Reshaping a nanobody against the sulfur relay protein DsrH

The starting design was a 126-residue nanobody modelled against DsrH, a sulfur relay protein from Gammaproteobacteria. Its binding loops, CDR1, CDR2 and CDR3, rested across a patch made mostly of strands and a neighbouring loop.

Target sequence: MTLHTLNRAPSNAALLADCLRACSSGDTLLLIEDGAYCALAGQPIAWPIGVTVCALAADVAARGLDNRLASSIEQVDDAGFVQLCCEHARVISWY

Starting nanobody: DVQLVESGGGLVQAGGSLRVSCAASGRDSVFDLMGWFRQAPGKEREFVAAITRVLGTTYYADSVKGRFTISRDSAKNTVYLQMNSLKPEDTAVYYCAAAYYPDRDRDYLESFYDYWGQGTQVTVSS

The two are predicted to dock like this:
Amino acid sequence: MTLHTLNRAPSNAALLADCLRACSSGDTLLLIEDGAYCALAGQPIAWPIGVTVCALAADVAARGLDNRLASSIEQVDDAGFVQLCCEHARVISWY
Amino acid sequence: DVQLVESGGGLVQAGGSLRVSCAASGRDSVFDLMGWFRQAPGKEREFVAAITRVLGTTYYADSVKGRFTISRDSAKNTVYLQMNSLKPEDTAVYYCAAAYYPDRDRDYLESFYDYWGQGTQVTVSS
């Protein structure tokens, strides 16, 4: 299982597309920094089947997105981010 | 392909405790949301509890908060429901259910879940 982090807004369509293509069933995608904008309700993003998508709570809060996220996307705090890194065999950063 | 198998049901006296288990197996049996519903005789099936795979976020029906605890063992692909302080009104068939992704607005709805176990009977005597 791989943990992917994505730090760019959905306007960077090429990076988002590359990231989603690399995800496999059982992987986790953590949206950080400007990647938190991908988590907004109404974004036309087709998340891969079997991939858990979550957003870093601090980055969501910093951008004022707390009540605007898609209902399928959970928030994780900094301790949860550390735990995700420990629980996955590898981490791939998309920046 | 996907199979959810409940176990651990039985007869218990009021005030007692019981733990039921649900093991998921088969191809593509890694679910981001697993939960429990129950159906008492003559009633509609109702939400009990659910847990997410990665973050371990838990949800409970108000009727069971503080008495029931949902947990999971990812190594065994198994979800547990620890039921404490049982009451006769907890008597029901308990069903395991699973969905590939969580949805905090819909995870209490039986229609959201794609896979179901056959159920295990829990009977609480007075």

Residues are numbered sequentially along each chain, with no antibody scheme. The nanobody's Asp32, Arg53 and Val54 gathered around target Thr52. Its own Thr52 and Thr57 hydrogen-bonded to target Glu74, with Leu55 alongside, while Asp103, Arg104 and Asp105 of CDR3 met the target loop around Ser71.

Each trial changed the best nanobody so far, called the baseline. All the structures and effects described here were computed from models of the interface, and none was measured.

Trial 1 was Leu55Val/Ser111Gly. Leu55 in CDR2 lay against target Glu74 and Val76, while Ser111 in CDR3 had no lasting contact. The modelled interface improved, and the pair entered the baseline. Val55 kept only the Glu74 contact, and Gly111 stayed clear of the target. The contacts did not explain the gain or show which change produced it.

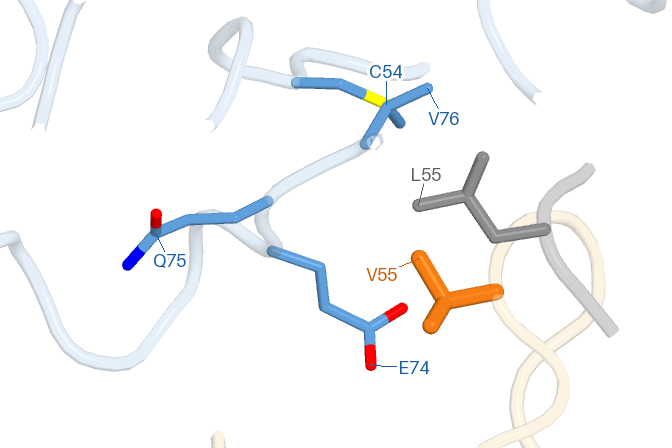
Leu55Val, with the old side chain in gray, the new one in orange, and target Cys54, Glu74, Gln75 and Val76 in blue. The close-ups each come from a single predicted structure, whose polar contacts are dashed; some don't hold up in repeat predictions, and the text doesn't count them.

Trial 2 tried Val54Phe/Pro102Lys. Val54 in CDR2 touched target Thr52, Cys54 and the helix residue Leu84, and Pro102 in CDR3 rested on Glu74. The predicted effect was negative. Phe54 touched Leu84 and Glu87, while Lys102 formed a salt bridge with Glu74 and hydrogen bonds to the target backbone at Val53 and Ser72. The bulky ring's loss of the strand contacts may have outweighed those additions.

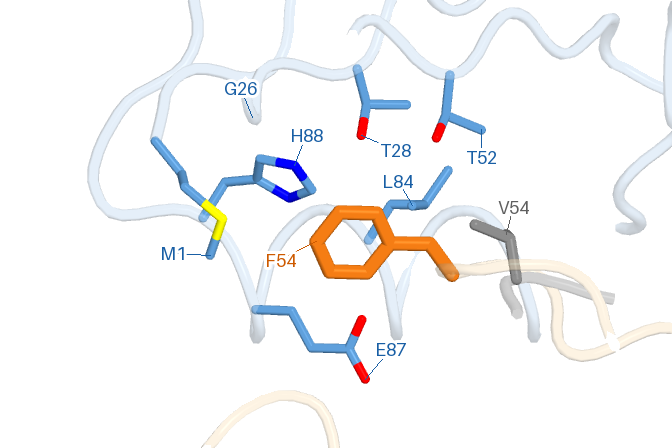
Val54Phe among target residues including Thr52, Leu84 and Glu87.

Trial 3, Arg104Asn, replaced a CDR3 residue that hydrogen-bonded to the backbone of target Leu69, Ala70 and Ser71. It was computed to be strongly unfavorable. The nanobody could no longer be placed reliably. Arginine is long and can donate hydrogen bonds to several backbone carbonyls at once, a span that asparagine probably could not cover.

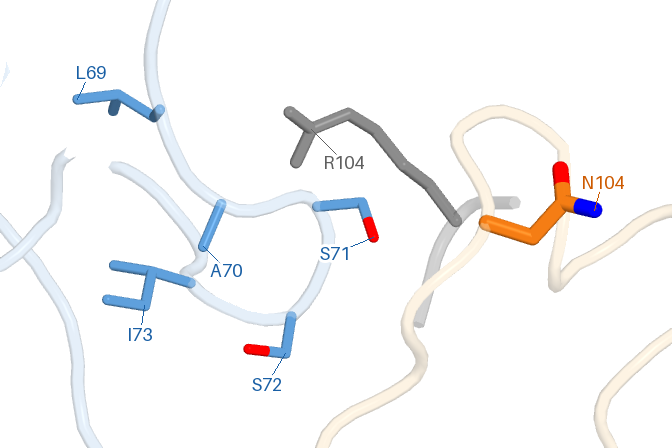
Arg104Asn beside the target loop from Leu69 to Ile73.

In trial 4, Val55Glu put an acid where valine had leaned on target Glu74. The modelled interface deteriorated sharply, leaving no dependable binding arrangement. Repulsion between neighbouring negative charges was a plausible contributor, as was the loss of a nonpolar contact.

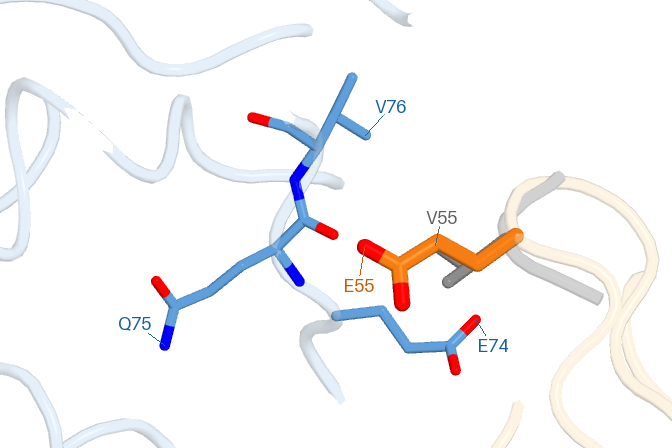
Val55Glu laid onto the baseline pose, near target Glu74, Gln75 and Val76.

Trial 5 combined Tyr100Ile/Arg104Tyr in CDR3. Tyr100 lay against the target loop residues Ile49 and Gly50, and Arg104 held the Ser71 loop. The pair was predicted to weaken binding greatly, and the nanobody's position became uncertain. Contacts with both loops were at stake, so either change could have been responsible.

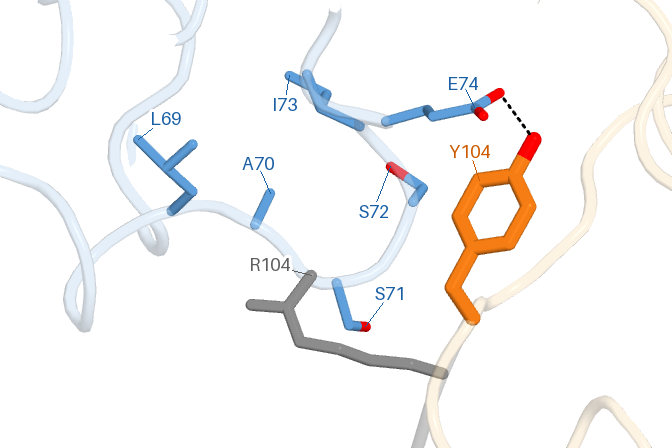
Arg104Tyr with target residues Leu69 through Glu74.

Trial 6, Pro102Ser/Arg104Met, changed the proline on target Glu74 and the arginine bonded to the Ser71 loop. The predicted effect was strongly negative, with no trustworthy pose. Methionine offers much of arginine's length but none of its side-chain hydrogen-bond donors, which suggested that reach alone was insufficient. Removing the rigid proline may also have loosened CDR3.

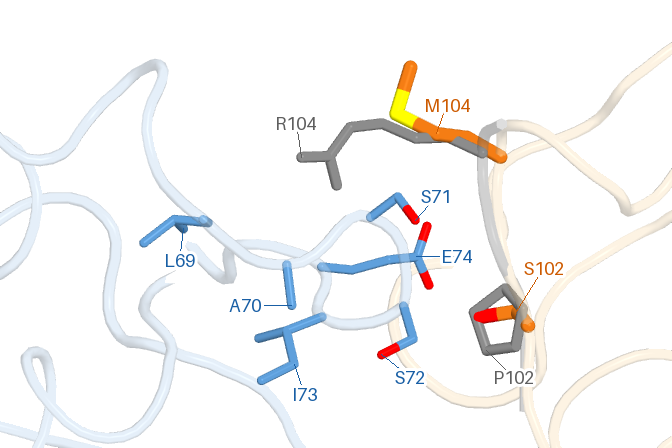
Pro102Ser/Arg104Met with target residues Leu69 through Glu74.

Trial 7 was Arg53Asn/Tyr100Asp. Arg53 in CDR2 hydrogen-bonded to target Thr52, while Tyr100 covered Ile49 and Gly50. This was computed to be highly unfavorable, and the complex had no clear geometry. Both replacements were shorter and may have fallen out of reach, with aspartate also bringing a charge toward the nonpolar Ile49.

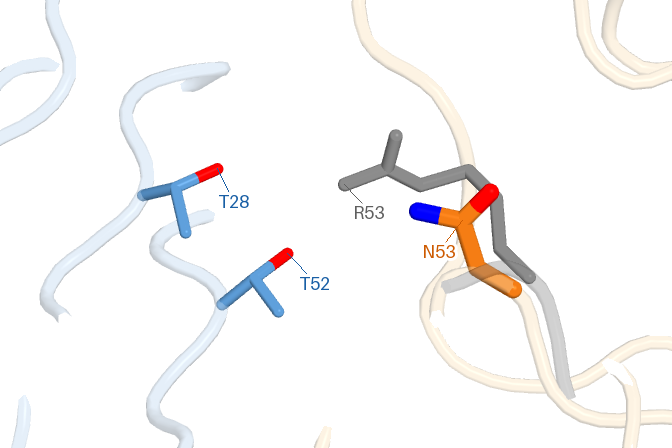
Arg53Asn laid onto the baseline pose, near target Thr28 and Thr52.

Trial 8, Val55Leu/Tyr101Gln, restored leucine where valine touched target Glu74 and replaced a CDR3 tyrosine resting on Ser72. The modelled interface deteriorated. Leu55 regained target Val76, while Gln101 only grazed Ser72. The extra leucine contact brought no net benefit, although the separate effects of the changes were unknown.

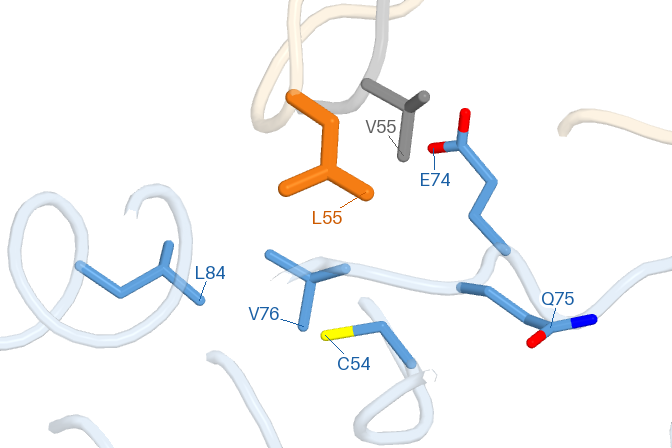
Val55Leu with target Cys54, Glu74, Gln75, Val76 and Leu84.

Trial 9 made Thr52Asn in the nanobody's CDR2, where threonine both touched and hydrogen-bonded to target Glu74. Binding was predicted to weaken markedly, and no reliable placement emerged. Asparagine can donate hydrogen bonds too, so the exact position of threonine's hydroxyl, or its compact shape, probably mattered.

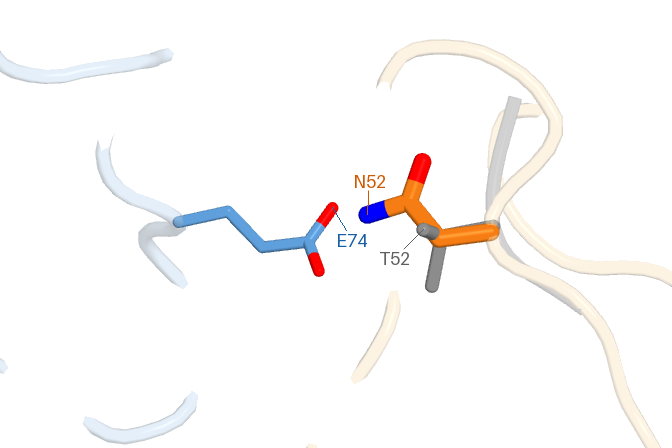
The nanobody's Thr52Asn laid onto the baseline pose, beside target Glu74.

Trial 10, Val55Asn, swapped the valine on target Glu74 for a neutral polar residue. The predicted effect was heavily negative, and the docking was left unresolved. Taken with Val55Glu, this suggested that charge repulsion was not the whole story and that the position suited a nonpolar side chain.

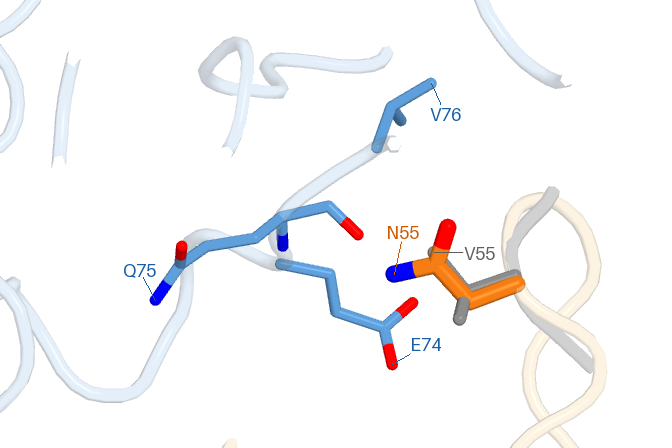
Val55Asn laid onto the baseline pose, near target Glu74, Gln75 and Val76.

In trial 11, Arg104Ser shortened the residue bonded to the backbone of target Leu69, Ala70 and Ser71. The modelled interface deteriorated severely, to the point that no contacts could be trusted. A small hydroxyl presumably could not reach across the loop as arginine had.

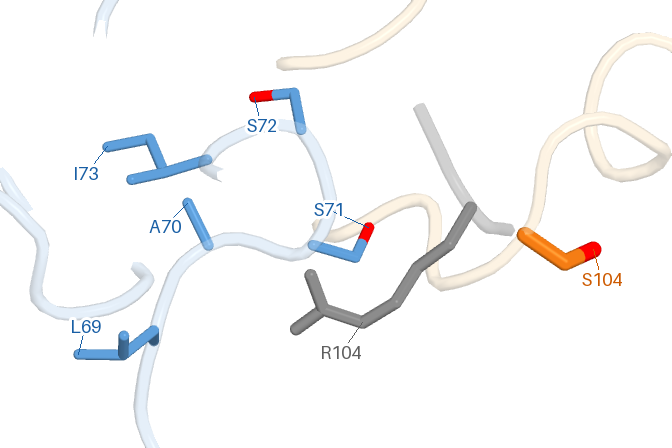
Arg104Ser beside the target loop from Leu69 to Ile73.

Trial 12, Thr52Asp/Pro102Leu, changed nanobody residues that both touched target Glu74, the threonine also through a hydrogen bond. It was computed to be very unfavorable and yielded no convincing pose. Aspartate would have faced Glu74 with a like charge and no side-chain donor, a likely problem whatever the leucine contributed.

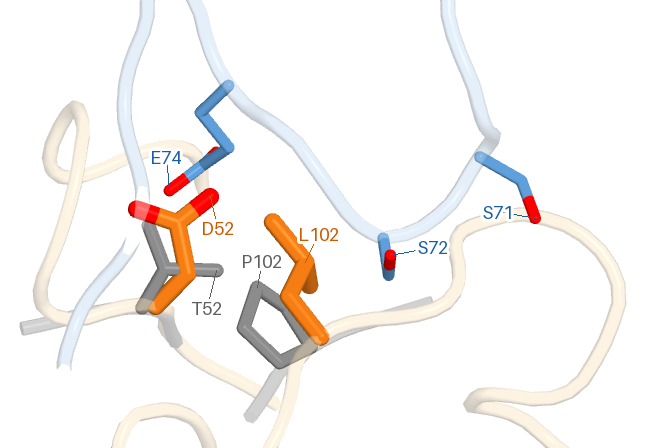
Thr52Asp/Pro102Leu laid onto the baseline pose, near target Ser71, Ser72 and Glu74.

Trial 13 tested Thr52Tyr on the same nanobody threonine, the hydrogen-bond partner of target Glu74. The change was predicted to weaken binding substantially, and the nanobody's orientation was in doubt. Tyrosine retains a hydroxyl but carries it at the end of a large ring, probably too far out to serve the same role.

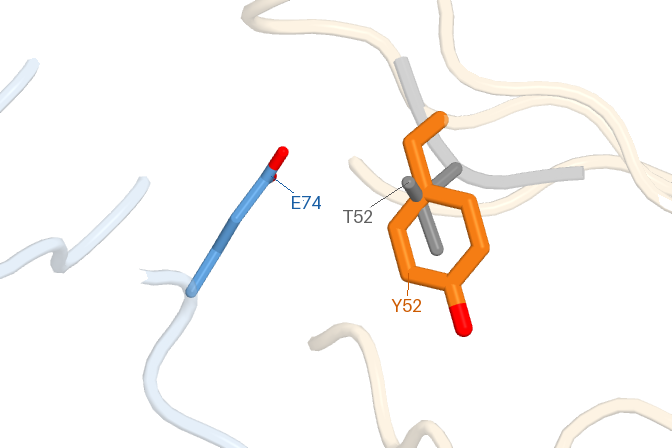
The nanobody's Thr52Tyr beside target Glu74.

Trial 14 paired Tyr101His/Arg104Asn, replacing the tyrosine on target Ser72 and the arginine along Leu69 to Ser71. The predicted effect was negative, though milder than for Arg104Asn alone. His101 hydrogen-bonded to the backbone of target Val51. Asn104 stayed against Ser71 and kept the backbone-to-backbone bond, but arginine's other bonds vanished, as did the packing of the nanobody's Asp103 and Asp105 against Ser71. The histidine's new bond may have partly compensated.

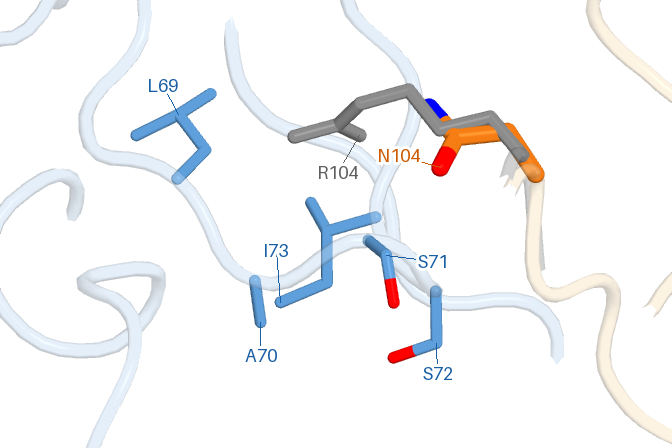
Arg104Asn with target Leu69, Ala70, Ser71, Ser72 and Ile73.

Trial 15 was Tyr101Lys alone, again removing the ring that rested on target Ser72. It was computed to be favorable and joined the baseline. Lys101 made no persistent contact with the target, so the contacts left the gain unexplained. The tyrosine's contact was evidently dispensable in the model.

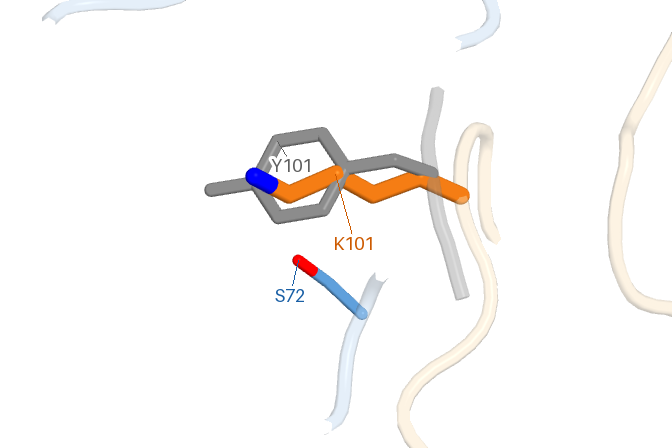
Tyr101Lys near target Ser72.

Trial 16 tried Val55Leu/Asp114Gln. Val55 sat on target Glu74, and Asp114 in CDR3 had no regular target partner. The modelled interface deteriorated greatly. Leu55 again reached Val76, and Gln114 remained off the target. Elsewhere, the nanobody's Tyr100 picked up Ile49 while its Pro102 lost Glu74. These modest shifts did not readily explain so large a drop, though Asp114 may have helped to shape CDR3.

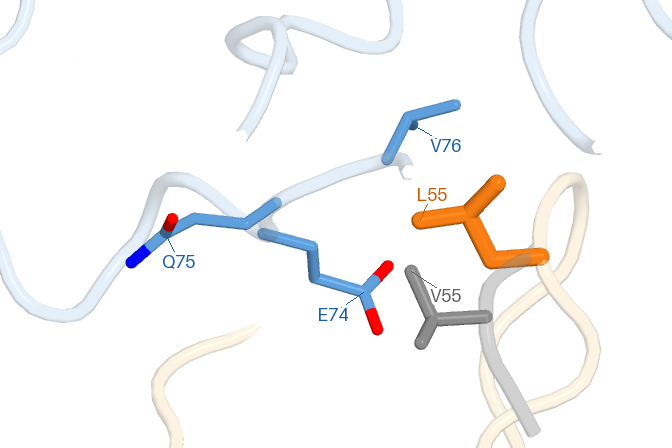
Val55Leu with target Glu74, Gln75 and Val76.

Trial 17, Asp32His/Asp103Gln, replaced aspartates in CDR1 and CDR3 that hydrogen-bonded to target Thr52 and Ser71, respectively. The predicted effect was strongly negative, with no well-defined complex. The larger side chains may not have fitted these close polar contacts, but the cost could not be assigned to either one.

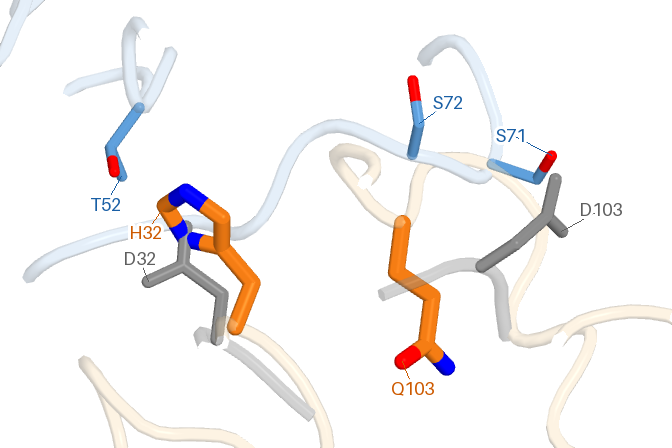
Asp32His/Asp103Gln laid onto the baseline pose, near target Thr52, Ser71 and Ser72.

Trial 18, Pro102Arg/Arg104Gly, effectively moved an arginine along CDR3. Pro102 touched target Glu74, and in this baseline Arg104 bonded to the backbone of Leu69, Ala70, Ser71 and Ile73. Binding was predicted to weaken sharply. Arg102 formed a salt bridge with Glu74, touched Ser72 and bonded to the Ser71 backbone, but Gly104 kept only its backbone bond to Ser71. The nanobody's Asp103 and Asp105 also lost their packing there. The new contacts, including others around target Gly26 to Thr28, apparently could not replace Arg104's hold on the loop.

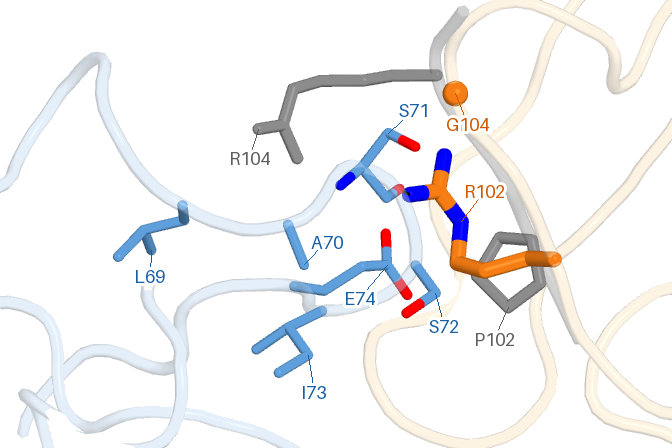
Pro102Arg/Arg104Gly with target residues Leu69 through Glu74.

Trial 19 combined Asp32Val/Pro102Arg. Asp32 hydrogen-bonded to target Thr52, and Pro102 lay on Glu74. The modelled interface improved, and both changes were kept. The nanobody shifted, with Val32 settling on target Gly50 and Arg102 bonding to the Ser71 backbone while lying along Ser72 and Glu74. Its Val30 reached Gly26, and its Tyr100 gained contact with Ile49 and a backbone-to-backbone bond with Gly50. In exchange, Arg104 gave up a hydrogen bond to Ser71, and Asp105 lost its contact there. Broader coverage of the target's loops may have supplied the gain, but neither change was tested alone.

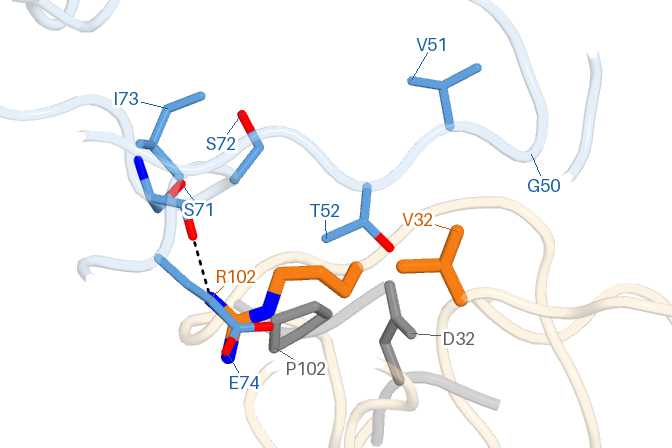
Asp32Val/Pro102Arg with target Gly50 to Thr52 and Ser71 to Glu74.

That design was the best overall, carrying Asp32Val/Leu55Val/Tyr101Lys/Pro102Arg/Ser111Gly. It was computed to be far more favorable than the start, and its interface was predicted with confidence.

Final nanobody: DVQLVESGGGLVQAGGSLRVSCAASGRDSVFVLMGWFRQAPGKEREFVAAITRVVGTTYYADSVKGRFTISRDSAKNTVYLQMNSLKPEDTAVYYCAAAYKRDRDRDYLEGFYDYWGQGTQVTVSS

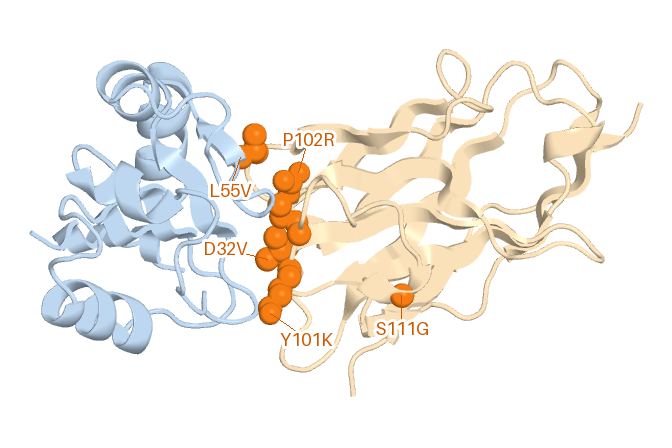
The whole final complex, with DsrH in pale blue, the nanobody in pale orange and the side chains that differ from the start as orange spheres.

The predictions favored a binder that held the backbone of DsrH's Leu69 to Ser71 loop and surrounded its Glu74. The loop was best served by a long hydrogen-bond donor, arginine, at binder position 104, with Asp103 beside it bonding to Ser71. At Glu74, the favored arrangement had a compact threonine at binder position 52 and a small nonpolar valine at 55. The binder's Thr57 also bonded there but was never varied.

Around that core, the best model placed binder Val30, Val32 and Tyr100 against the target loops containing Gly26 and Gly50, with Arg53 bonding to the Gly26 backbone and Val54 resting on target Thr52. Arginine at binder position 102 was favored in the company of Val32 and Arg104. The predictions argued against replacing Arg104, enlarging or charging the binder's Thr52, or putting a polar residue at 55. They also cautioned against trading established contacts for a salt bridge to Glu74, since both variants that formed one were computed to be unfavorable overall.